# Fitting a minibinder to a DUF985 domain-containing protein

How can a small helical protein cover an oily patch while satisfying the polar groups around it? This site on a bacterial DUF985 domain-containing protein sets aromatic rings and a proline beside acidic and amide side chains, which need partners when they lose contact with water. All structures and binding outcomes here are computational estimates, and none has been measured.

Target sequence: MATVKEIIEWYNMQPNDAEGGYYAEVHTSDISLPDNVLPGFPPLKGGRSLYSAIYYMLPSGETSVLHRVTGDMLYHFYSGLPVEMLLLYPPGSKKEYELCVFGNILERGSHPMKMIPGGTWMGSRLLTSHVEDYAFMGVSLMPGFNPADYTIGKREELIKEYPNQADLIKKFTRDSY

Starting binder, 63 residues: VDLERLGDEESLAALIRMLRAGEFSPEMYAYFARLSPEARRRLEEAGKRSYLISQFIKSAEKQ

The two are predicted to dock like this:
């Protein structure tokens, strides 16, 4: 069975210092989208790529902290143990939050593929926590990743915005942040 | 107090720290445009181990 260390080595994965876990770039599209076809995005000269994709691996004991991007994110589960995802929807949405299971076990309430609508805060952590547990997945962004679109959630600010979810937010953010 | 009076080392260290933390502001593009060749190379080296830095460099080159 693969270990966390082997997966990092096999796929040349690097730590994600801001969010947590590990990533490896798979592809960034060479097709560029201009600003005028991307309403609601911060303006950028040179536009944004059509899409980007990474491998992402979350080992036991690490958290993918709550973060937000302007566009949609599409998660595909590949291997490992299930992940608990917290979604905090934008103000005015039909519901305020969602707590769901992302994993490769086909059962009621489990999602092997999960779309995160643009503007949604999302964080994740393993549902179980044995030492060698991990979740290995693919993450695609449409349009492709740009730092101007990406925001790490700050605990105090998120609790002010979502006061009813303070306990969950504490599980998916860093204390010093 | 601003970037025009800071040395490359102090300003570069701050940029790297902010990008690794997931922070971004449009003023970072102007600072990137003013990097010396040495500072630019050091930022690129940091980008080899940081997705956020590598993606910032690619974006900033288009600005």
């Amino acid at each position: 069975m693969a270990t966390v260390k082997e997966i990092i080595e096999w796929y040349n994965m690097q730590p994600n210092d801001a969010e947590g876990g590990y990533y490896a770039e798979v592809h960034t599209s060479d097709i560029s989208l201009p600003d005028n076809v991307l309403p609601g995005f911060p303006p950028l000269k040179g536009g944004r790529s059509l899409y980007s994709a990474i491998y992402y691996m979350l080992p036991s004991g690490e958290t993918s902290v709550l973060h937000r991007v302007t566009g949609d994110m599409l998660y595909h589960f590949y291997s490992g143990l299930p992940v608990e995802m917290l979604l905090l929807y934008p103000p005015g949405s039909k519901k305020e939050y969602e707590l769901c299971v992302f994993g490769n076990i086909l059962e009621r309430g489990s999602h092997p593929m999960k779309m995160i609508p643009g503007g949604t805060w999302m964080g994740s952590r393993l549902l179980t926590s044995h030492v060698e547990d991990y979740a290995f997945m693919g993450v695609s962004l449409m349009p492709g990743f740009n730092p101007a679109d990406y925001t790490i959630g700050k605990r105090e600010e998120l609790i002010k915005e979502y006061p009813n979810q303070a306990d969950l937010i504490k599980k998916f953010t860093r204390d010093s942040y | 107090v601003d970037l025009e009076r800071l040395g490359d080392e102090e300003s570069l260290a701050a940029l790297i720290r902010m990008l690794r933390a997931g922070e971004f502001s449009p003023e970072m593009y102007a600072y990137f445009a003013r990097l010396s060749p040495e500072a630019r190379r050091r930022l690129e080296e940091a980008g080899k181990r940081s997705y956020l830095i590598s993606q910032f460099i690619k974006s900033a080159e288009k600005q």

Initially, the binder's helix 4 lays Tyr51, Leu52 and Gln55 against target Phe145, while Arg20 in helix 1 pairs with target Asp17. Residues belong to the binder unless identified as the target's. Each variant is made from, and compared with, the best design so far.

## 1. K48R

Q: Is the predicted effect of K48R on affinity enhancing, neutral or detrimental?

A: Neutral, so the starting design stays. Lys48 in helix 3 only grazes target Gln14, and arginine finds no lasting partner. Exchanging positive side chains at this margin seems to matter little.

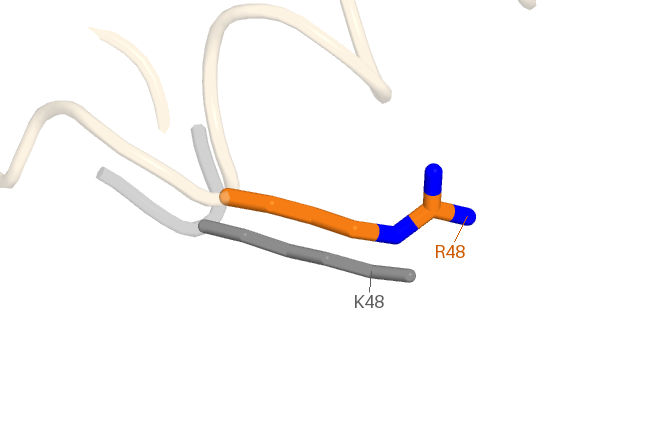
K48R, with no target residue near enough to draw; close-ups show old side chains in gray, new ones in orange and target residues in blue. Dashes in these pictures mark polar contacts in a single prediction; the text goes by what most predictions agree on, which may be fewer bonds.

## 2. Y29L+F56N

Q: What is the verdict on Y29L+F56N?

A: Strongly detrimental, by prediction. Tyr29 in helix 2 rests on target Leu44, and Phe56 in helix 4 brushes target Pro147. With both rings gone, the binder cannot be placed reliably. Lost hydrophobic support is plausible, but neither replacement can be singled out.

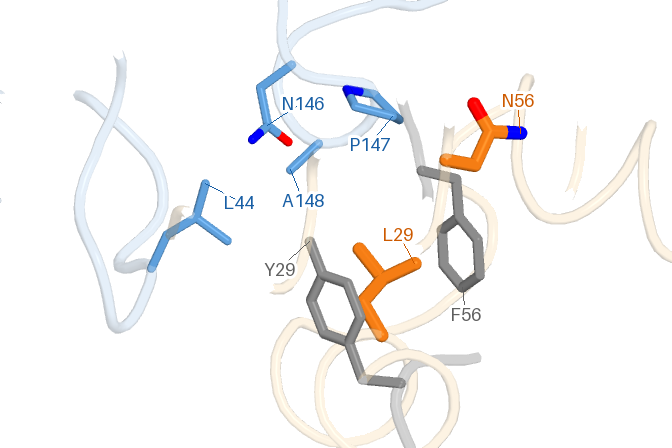
Y29L+F56N laid onto the earlier pose, near target Leu44, Asn146, Pro147 and Ala148.

## 3. A21W+Y51L

Q: Could A21W+Y51L cost the binder some of its grip?

A: Yes, the modelled grip loosens. Leu51 retains the backbone hydrogen bond to target Tyr23 and packing on target Tyr23 and Glu25, but loses tyrosine's reach to target Ile54 and Phe145. In helix 1, Trp21 meets target Asp17 and Arg174, whereas alanine made only light contact. The missing ring at 51 may outweigh that addition.

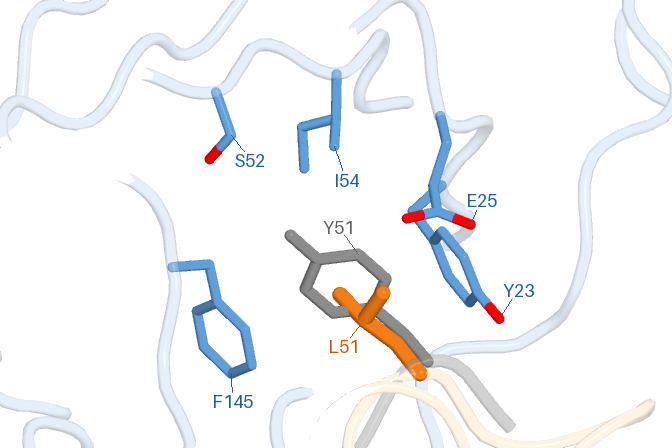
Y51L among target Tyr23, Glu25, Ser52, Ile54 and Phe145.

## 4. L52V+Q55T

Q: L52V+Q55T would impair recognition of the target. True?

A: Not true; predicted recognition improves, and this becomes the best design so far. Val52 keeps leucine's contacts with target Phe145 and Tyr150 and adds target Pro147. Thr55 preserves glutamine's packing but gives up its hydrogen bond to target Glu25.

Elsewhere, Glu23 pairs with target Lys154 and Arg49 engages target Pro15 and Asp17, while Arg20, Tyr51 and Ser59 lose hydrogen bonds. Together, the shorter side chains may let the binder settle differently.

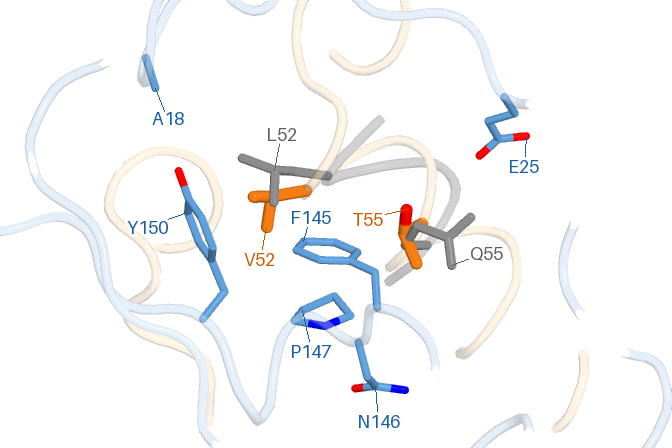
L52V+Q55T beside target Glu25, Phe145, Pro147 and Tyr150.

## 5. A21G+K48M+F56I

Q: Does A21G+K48M+F56I help or hurt?

A: It hurts predicted binding badly, leaving no trustworthy pose. Ala21, Lys48 and Phe56 only skim the target, near its Ile152, Gln14 and Pro147 respectively, so direct contacts explain little. Glycine and branched isoleucine might unsettle their helices.

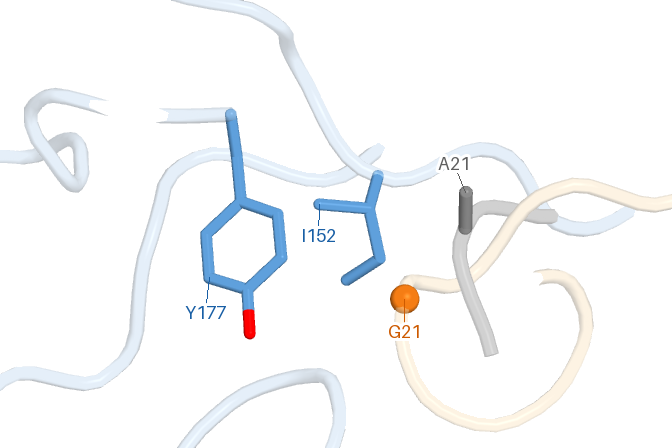
A21G near target Ile152 and Tyr177.

## 6. R20S

Q: Is the R20S variant predicted to bind more strongly?

A: No, it appears comparable, and Arg20 stays. In this design arginine only lightly touches target Asp17, Ala18 and Ile152, and serine still brushes the latter two. There is apparently little to lose here.

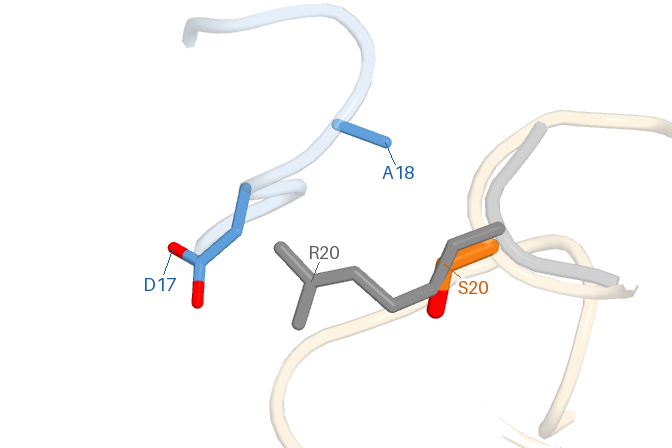
R20S beside target Asp17 and Ala18.

## 7. R20G+R49H+F56Y

Q: How would you classify R20G+R49H+F56Y: enhancing, neutral or detrimental?

A: Severely detrimental to computed affinity. Arg49 in helix 3 makes a salt bridge and a backbone hydrogen bond with target Asp17; histidine keeps only the packing on target Pro15. Positions 20 and 56 remain marginal contacts. Losing the charge pair may contribute, despite new hydrogen bonds to target Asn146 and Lys45, but its effect is not isolated.

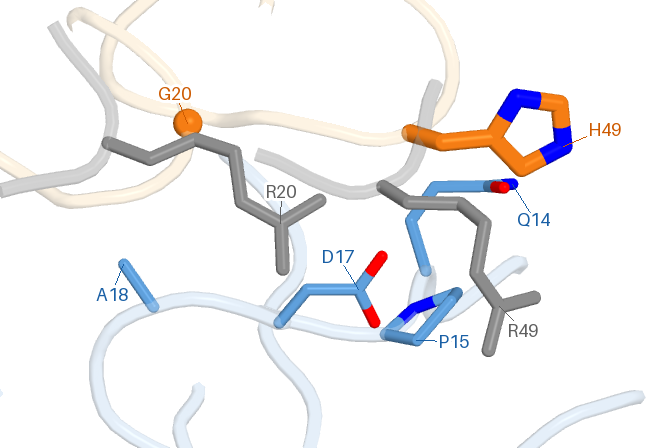
R20G+R49H with target Gln14, Pro15, Asp17 and Ala18.

## 8. V52M+K58R+Q63M

Q: Your verdict on V52M+K58R+Q63M?

A: Beneficial in the prediction, and all three carry forward. Met52 covers target Phe145, Pro147 and Tyr150, as valine did, and Arg58 in helix 4 preserves lysine's salt bridge to target Glu25. At the chain's end, Met63 lies against target Lys45, which glutamine scarcely reached.

Arg20 and Tyr51 recover their backbone hydrogen bonds, while Arg49 trades contacts with target Pro15 and Asp17 for a hydrogen bond to target Gln14. Flexible methionines may mould well to rings and to lysine's hydrocarbon stem, though credit belongs to the set.

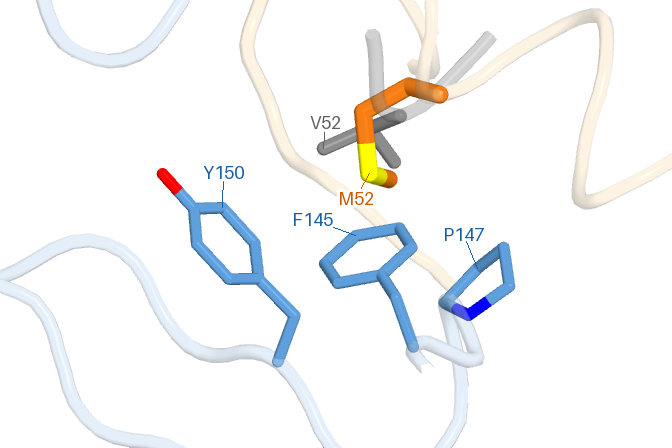
V52M against target Phe145, Pro147 and Tyr150.

## 9. K48S+T55I

Q: Could K48S+T55I weaken the binder's hold?

A: Yes, the hold is expected to weaken. Ser48 loses lysine's faint touch on target Gln14, while Ile55 meets target Phe145 and Pro147 just as threonine did. Arg49 loses its bond to target Gln14, although Tyr29 gains one to target Asn146. Extra bulk at 55 is one possible cause.

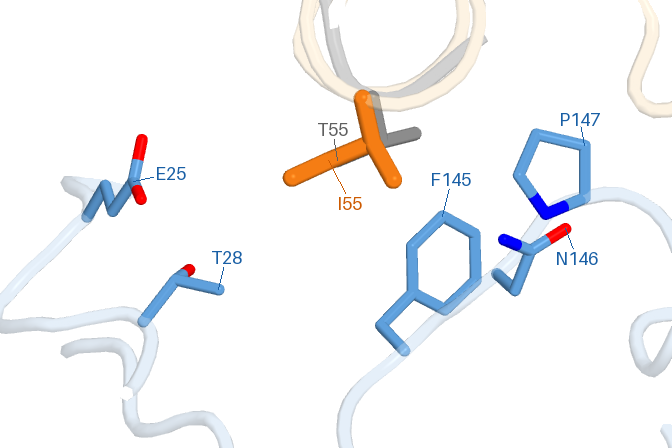
T55I near target Glu25, Thr28, Phe145 and Pro147.

## 10. F24H+Y29G+K62A

Q: True or false: F24H+Y29G+K62A would impair recognition?

A: True; predicted recognition falls sharply, and no dependable pose emerges. Beforehand, loop residue Phe24 covers target Pro147 and Ala148, Tyr29 meets target Leu44, and Lys62 in helix 4 rests on target Gly46. Making these side chains more polar or smaller probably removes several supports at once.

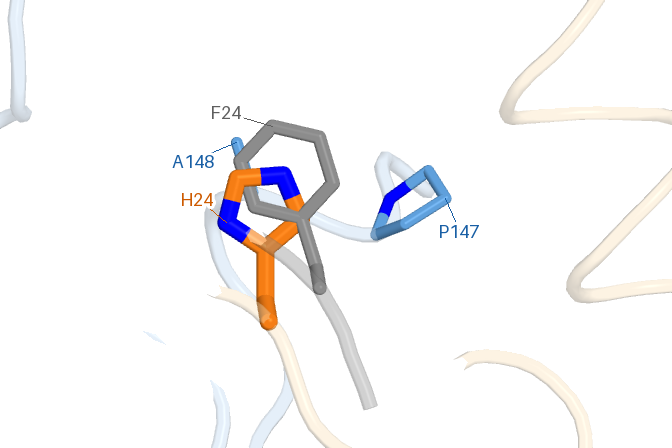
F24H beside target Pro147 and Ala148.

## 11. S59T

Q: Does S59T help or hurt?

A: It greatly hurts modelled binding. Thr59 in helix 4 keeps serine's hydrogen bond to target Asn146 and adds packing on target Leu44, so the contacts do not explain the drop. Threonine's branch may suit the helix or the available space poorly. An added contact need not be an improvement.

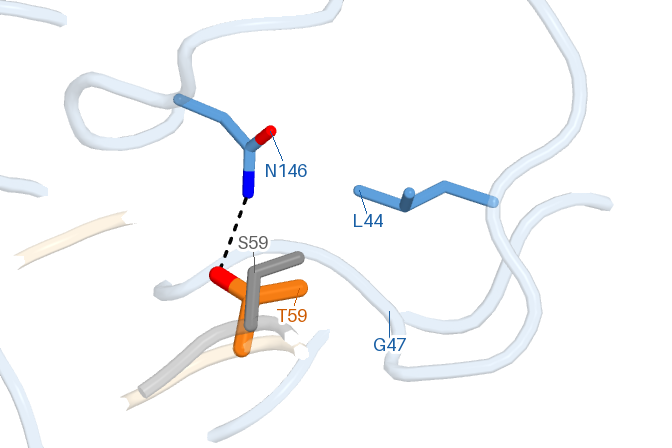
S59T with target Leu44, Gly47 and Asn146.

## 12. R49I+M52F+F56I

Q: Is R49I+M52F+F56I predicted to bind more strongly?

A: No, it appears to bind far more weakly, and its placement is uncertain. Isoleucine cannot offer Arg49's side-chain hydrogen bonding near target Gln14. A rigid ring replaces Met52 against target Phe145, Pro147 and Tyr150, and the lightly contacting Phe56 ring disappears. Any of these could contribute.

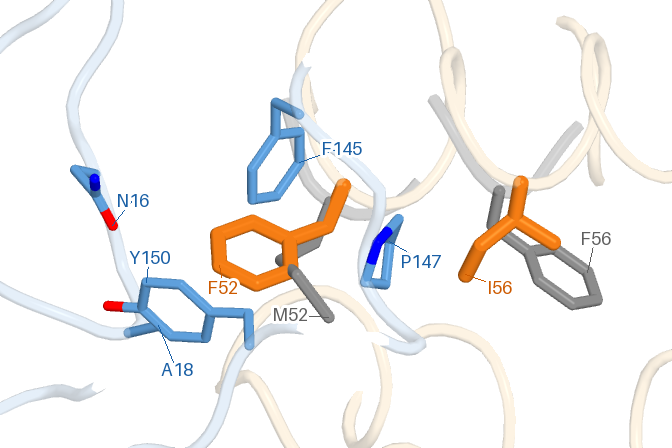
M52F+F56I near target Ala18, Phe145, Pro147 and Tyr150.

## 13. F24L+R49Q

Q: Is F24L+R49Q enhancing, neutral or detrimental?

A: Highly detrimental to predicted affinity, with no convincing bound arrangement. Leucine is hydrophobic but lacks the flat face Phe24 offers target Pro147 and Ala148. Glutamine could still hydrogen-bond to target Gln14 but lacks Arg49's charge and length. Either difference, or both, may matter.

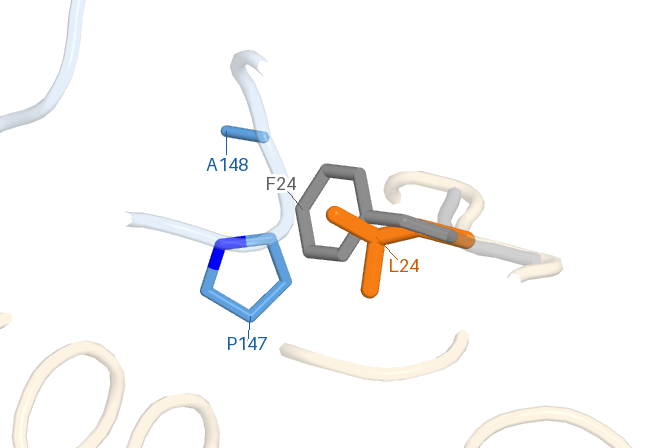
F24L beside target Pro147 and Ala148.

## 14. A21V

Q: What is the verdict on A21V?

A: Detrimental, as computed. Like alanine, valine only grazes target Ala18, Ile152 and Tyr177, and it adds a faint touch on target Asp17. Meanwhile, Thr55 loses its packing on target Pro147, suggesting that bulk in helix 1 can shift contacts elsewhere.

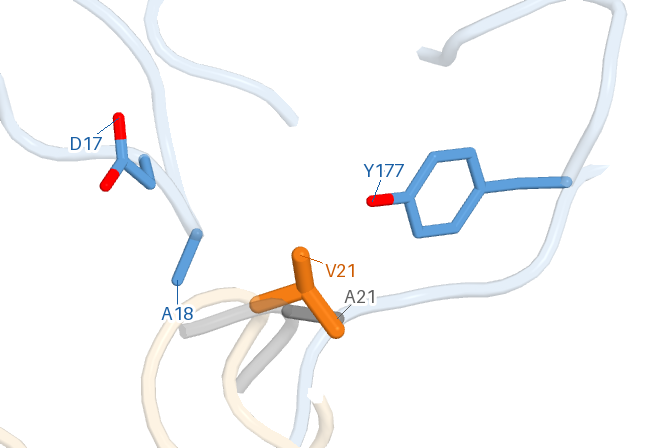
A21V near target Asp17, Ala18 and Tyr177.

## 15. Y29L+M52F

Q: Could Y29L+M52F cost the binder some grip?

A: Yes, the predicted grip slackens. Leu29 hardly reaches target Leu44, where tyrosine rested. Phe52 keeps target Phe145 and Tyr150 but exchanges target Pro147 for Ala18. Tyr51 gains a hydrogen bond to target Ser52 as Arg49 loses its bond to target Gln14. Poorer packing at either replaced position could be responsible.

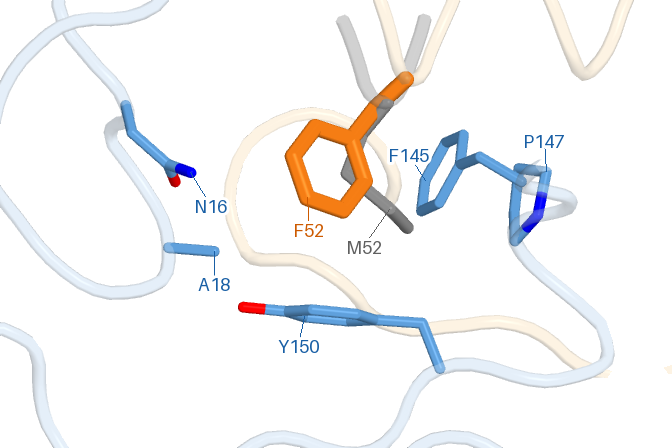
M52F among target Ala18, Phe145, Pro147 and Tyr150.

## 16. G22F+R58Y

Q: G22F+R58Y would impair recognition. Is that true?

A: True; modelled recognition suffers greatly, and the pose is unresolved. Loop residue Gly22 lies close to target Ala18, Tyr150 and Ile152, where a ring may not fit. Tyrosine also cannot reproduce Arg58's salt bridge to target Glu25. The two effects cannot be separated.

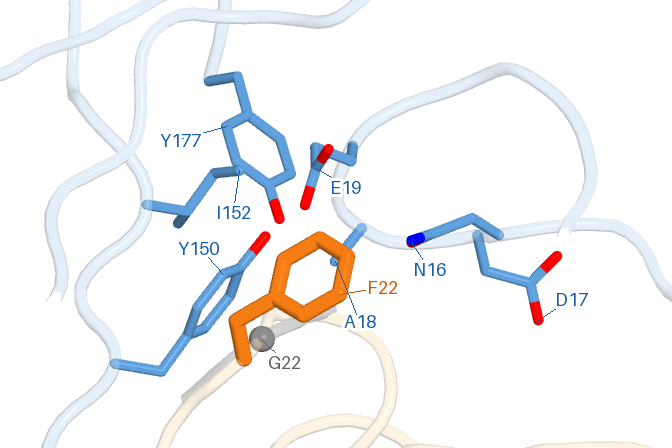
G22F laid onto the earlier pose, near target Asp17, Ala18, Tyr150 and Ile152.

## 17. T55A

Q: Does T55A help or hurt?

A: It helps predicted binding and is kept. Alanine preserves threonine's packing on target Phe145 and Pro147. Around it, Tyr51 gains a hydrogen bond to target Ser52, Ser54 gains one to target Glu25, and Arg58 settles on target Thr28. A small, helix-friendly residue probably lets helix 4 sit closer, consistent with the earlier threonine and isoleucine variants.

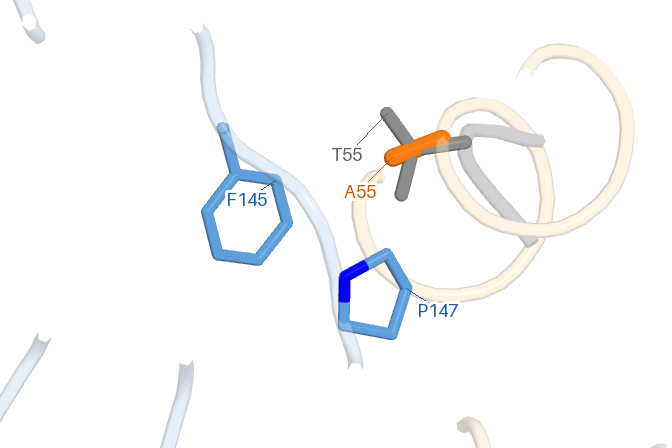
T55A against target Phe145 and Pro147.

## What this target wants from a binder

The best design overall is variant 17, which carries L52M+Q55A+K58R+Q63M relative to the start. It is predicted to bind far better than the starting binder, with a confidently modelled interface.

Final sequence: VDLERLGDEESLAALIRMLRAGEFSPEMYAYFARLSPEARRRLEEAGKRSYMISAFIRSAEKM

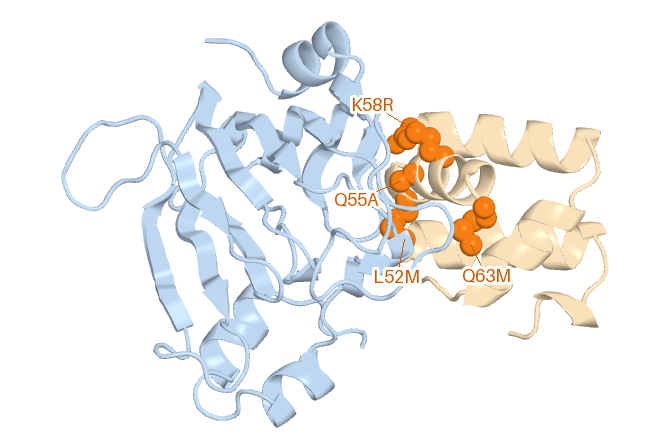
The final complex, with the target pale blue, the binder pale orange and side chains that differ from the start as orange spheres.

The predictions favor a helix 4 fitted closely to target Phe145, Pro147 and Tyr150, with tyrosine at 51, flexible methionine at 52 and small alanine at 55. Only the last preference is tested on its own. Aromatic Phe24 and Tyr29 flank this core, and Lys62 and Met63 rest on target Gly46 and Lys45.

The favored design also supplies polar partners: Ser54 and positively charged Arg58 for target Glu25, and Ser59 for target Asn146. Arg20 pairs with target Asp17, although serine does comparably in an earlier design.

The predictions argue against valine at 21 and threonine at 59, each unfavorable alone. More tentatively, because those replacements come in groups, they discourage bulk at 22, phenylalanine at 52, removing the rings at 24, 29 or 51, and replacing Arg49 or Phe56, even though Phe56 hardly meets the target.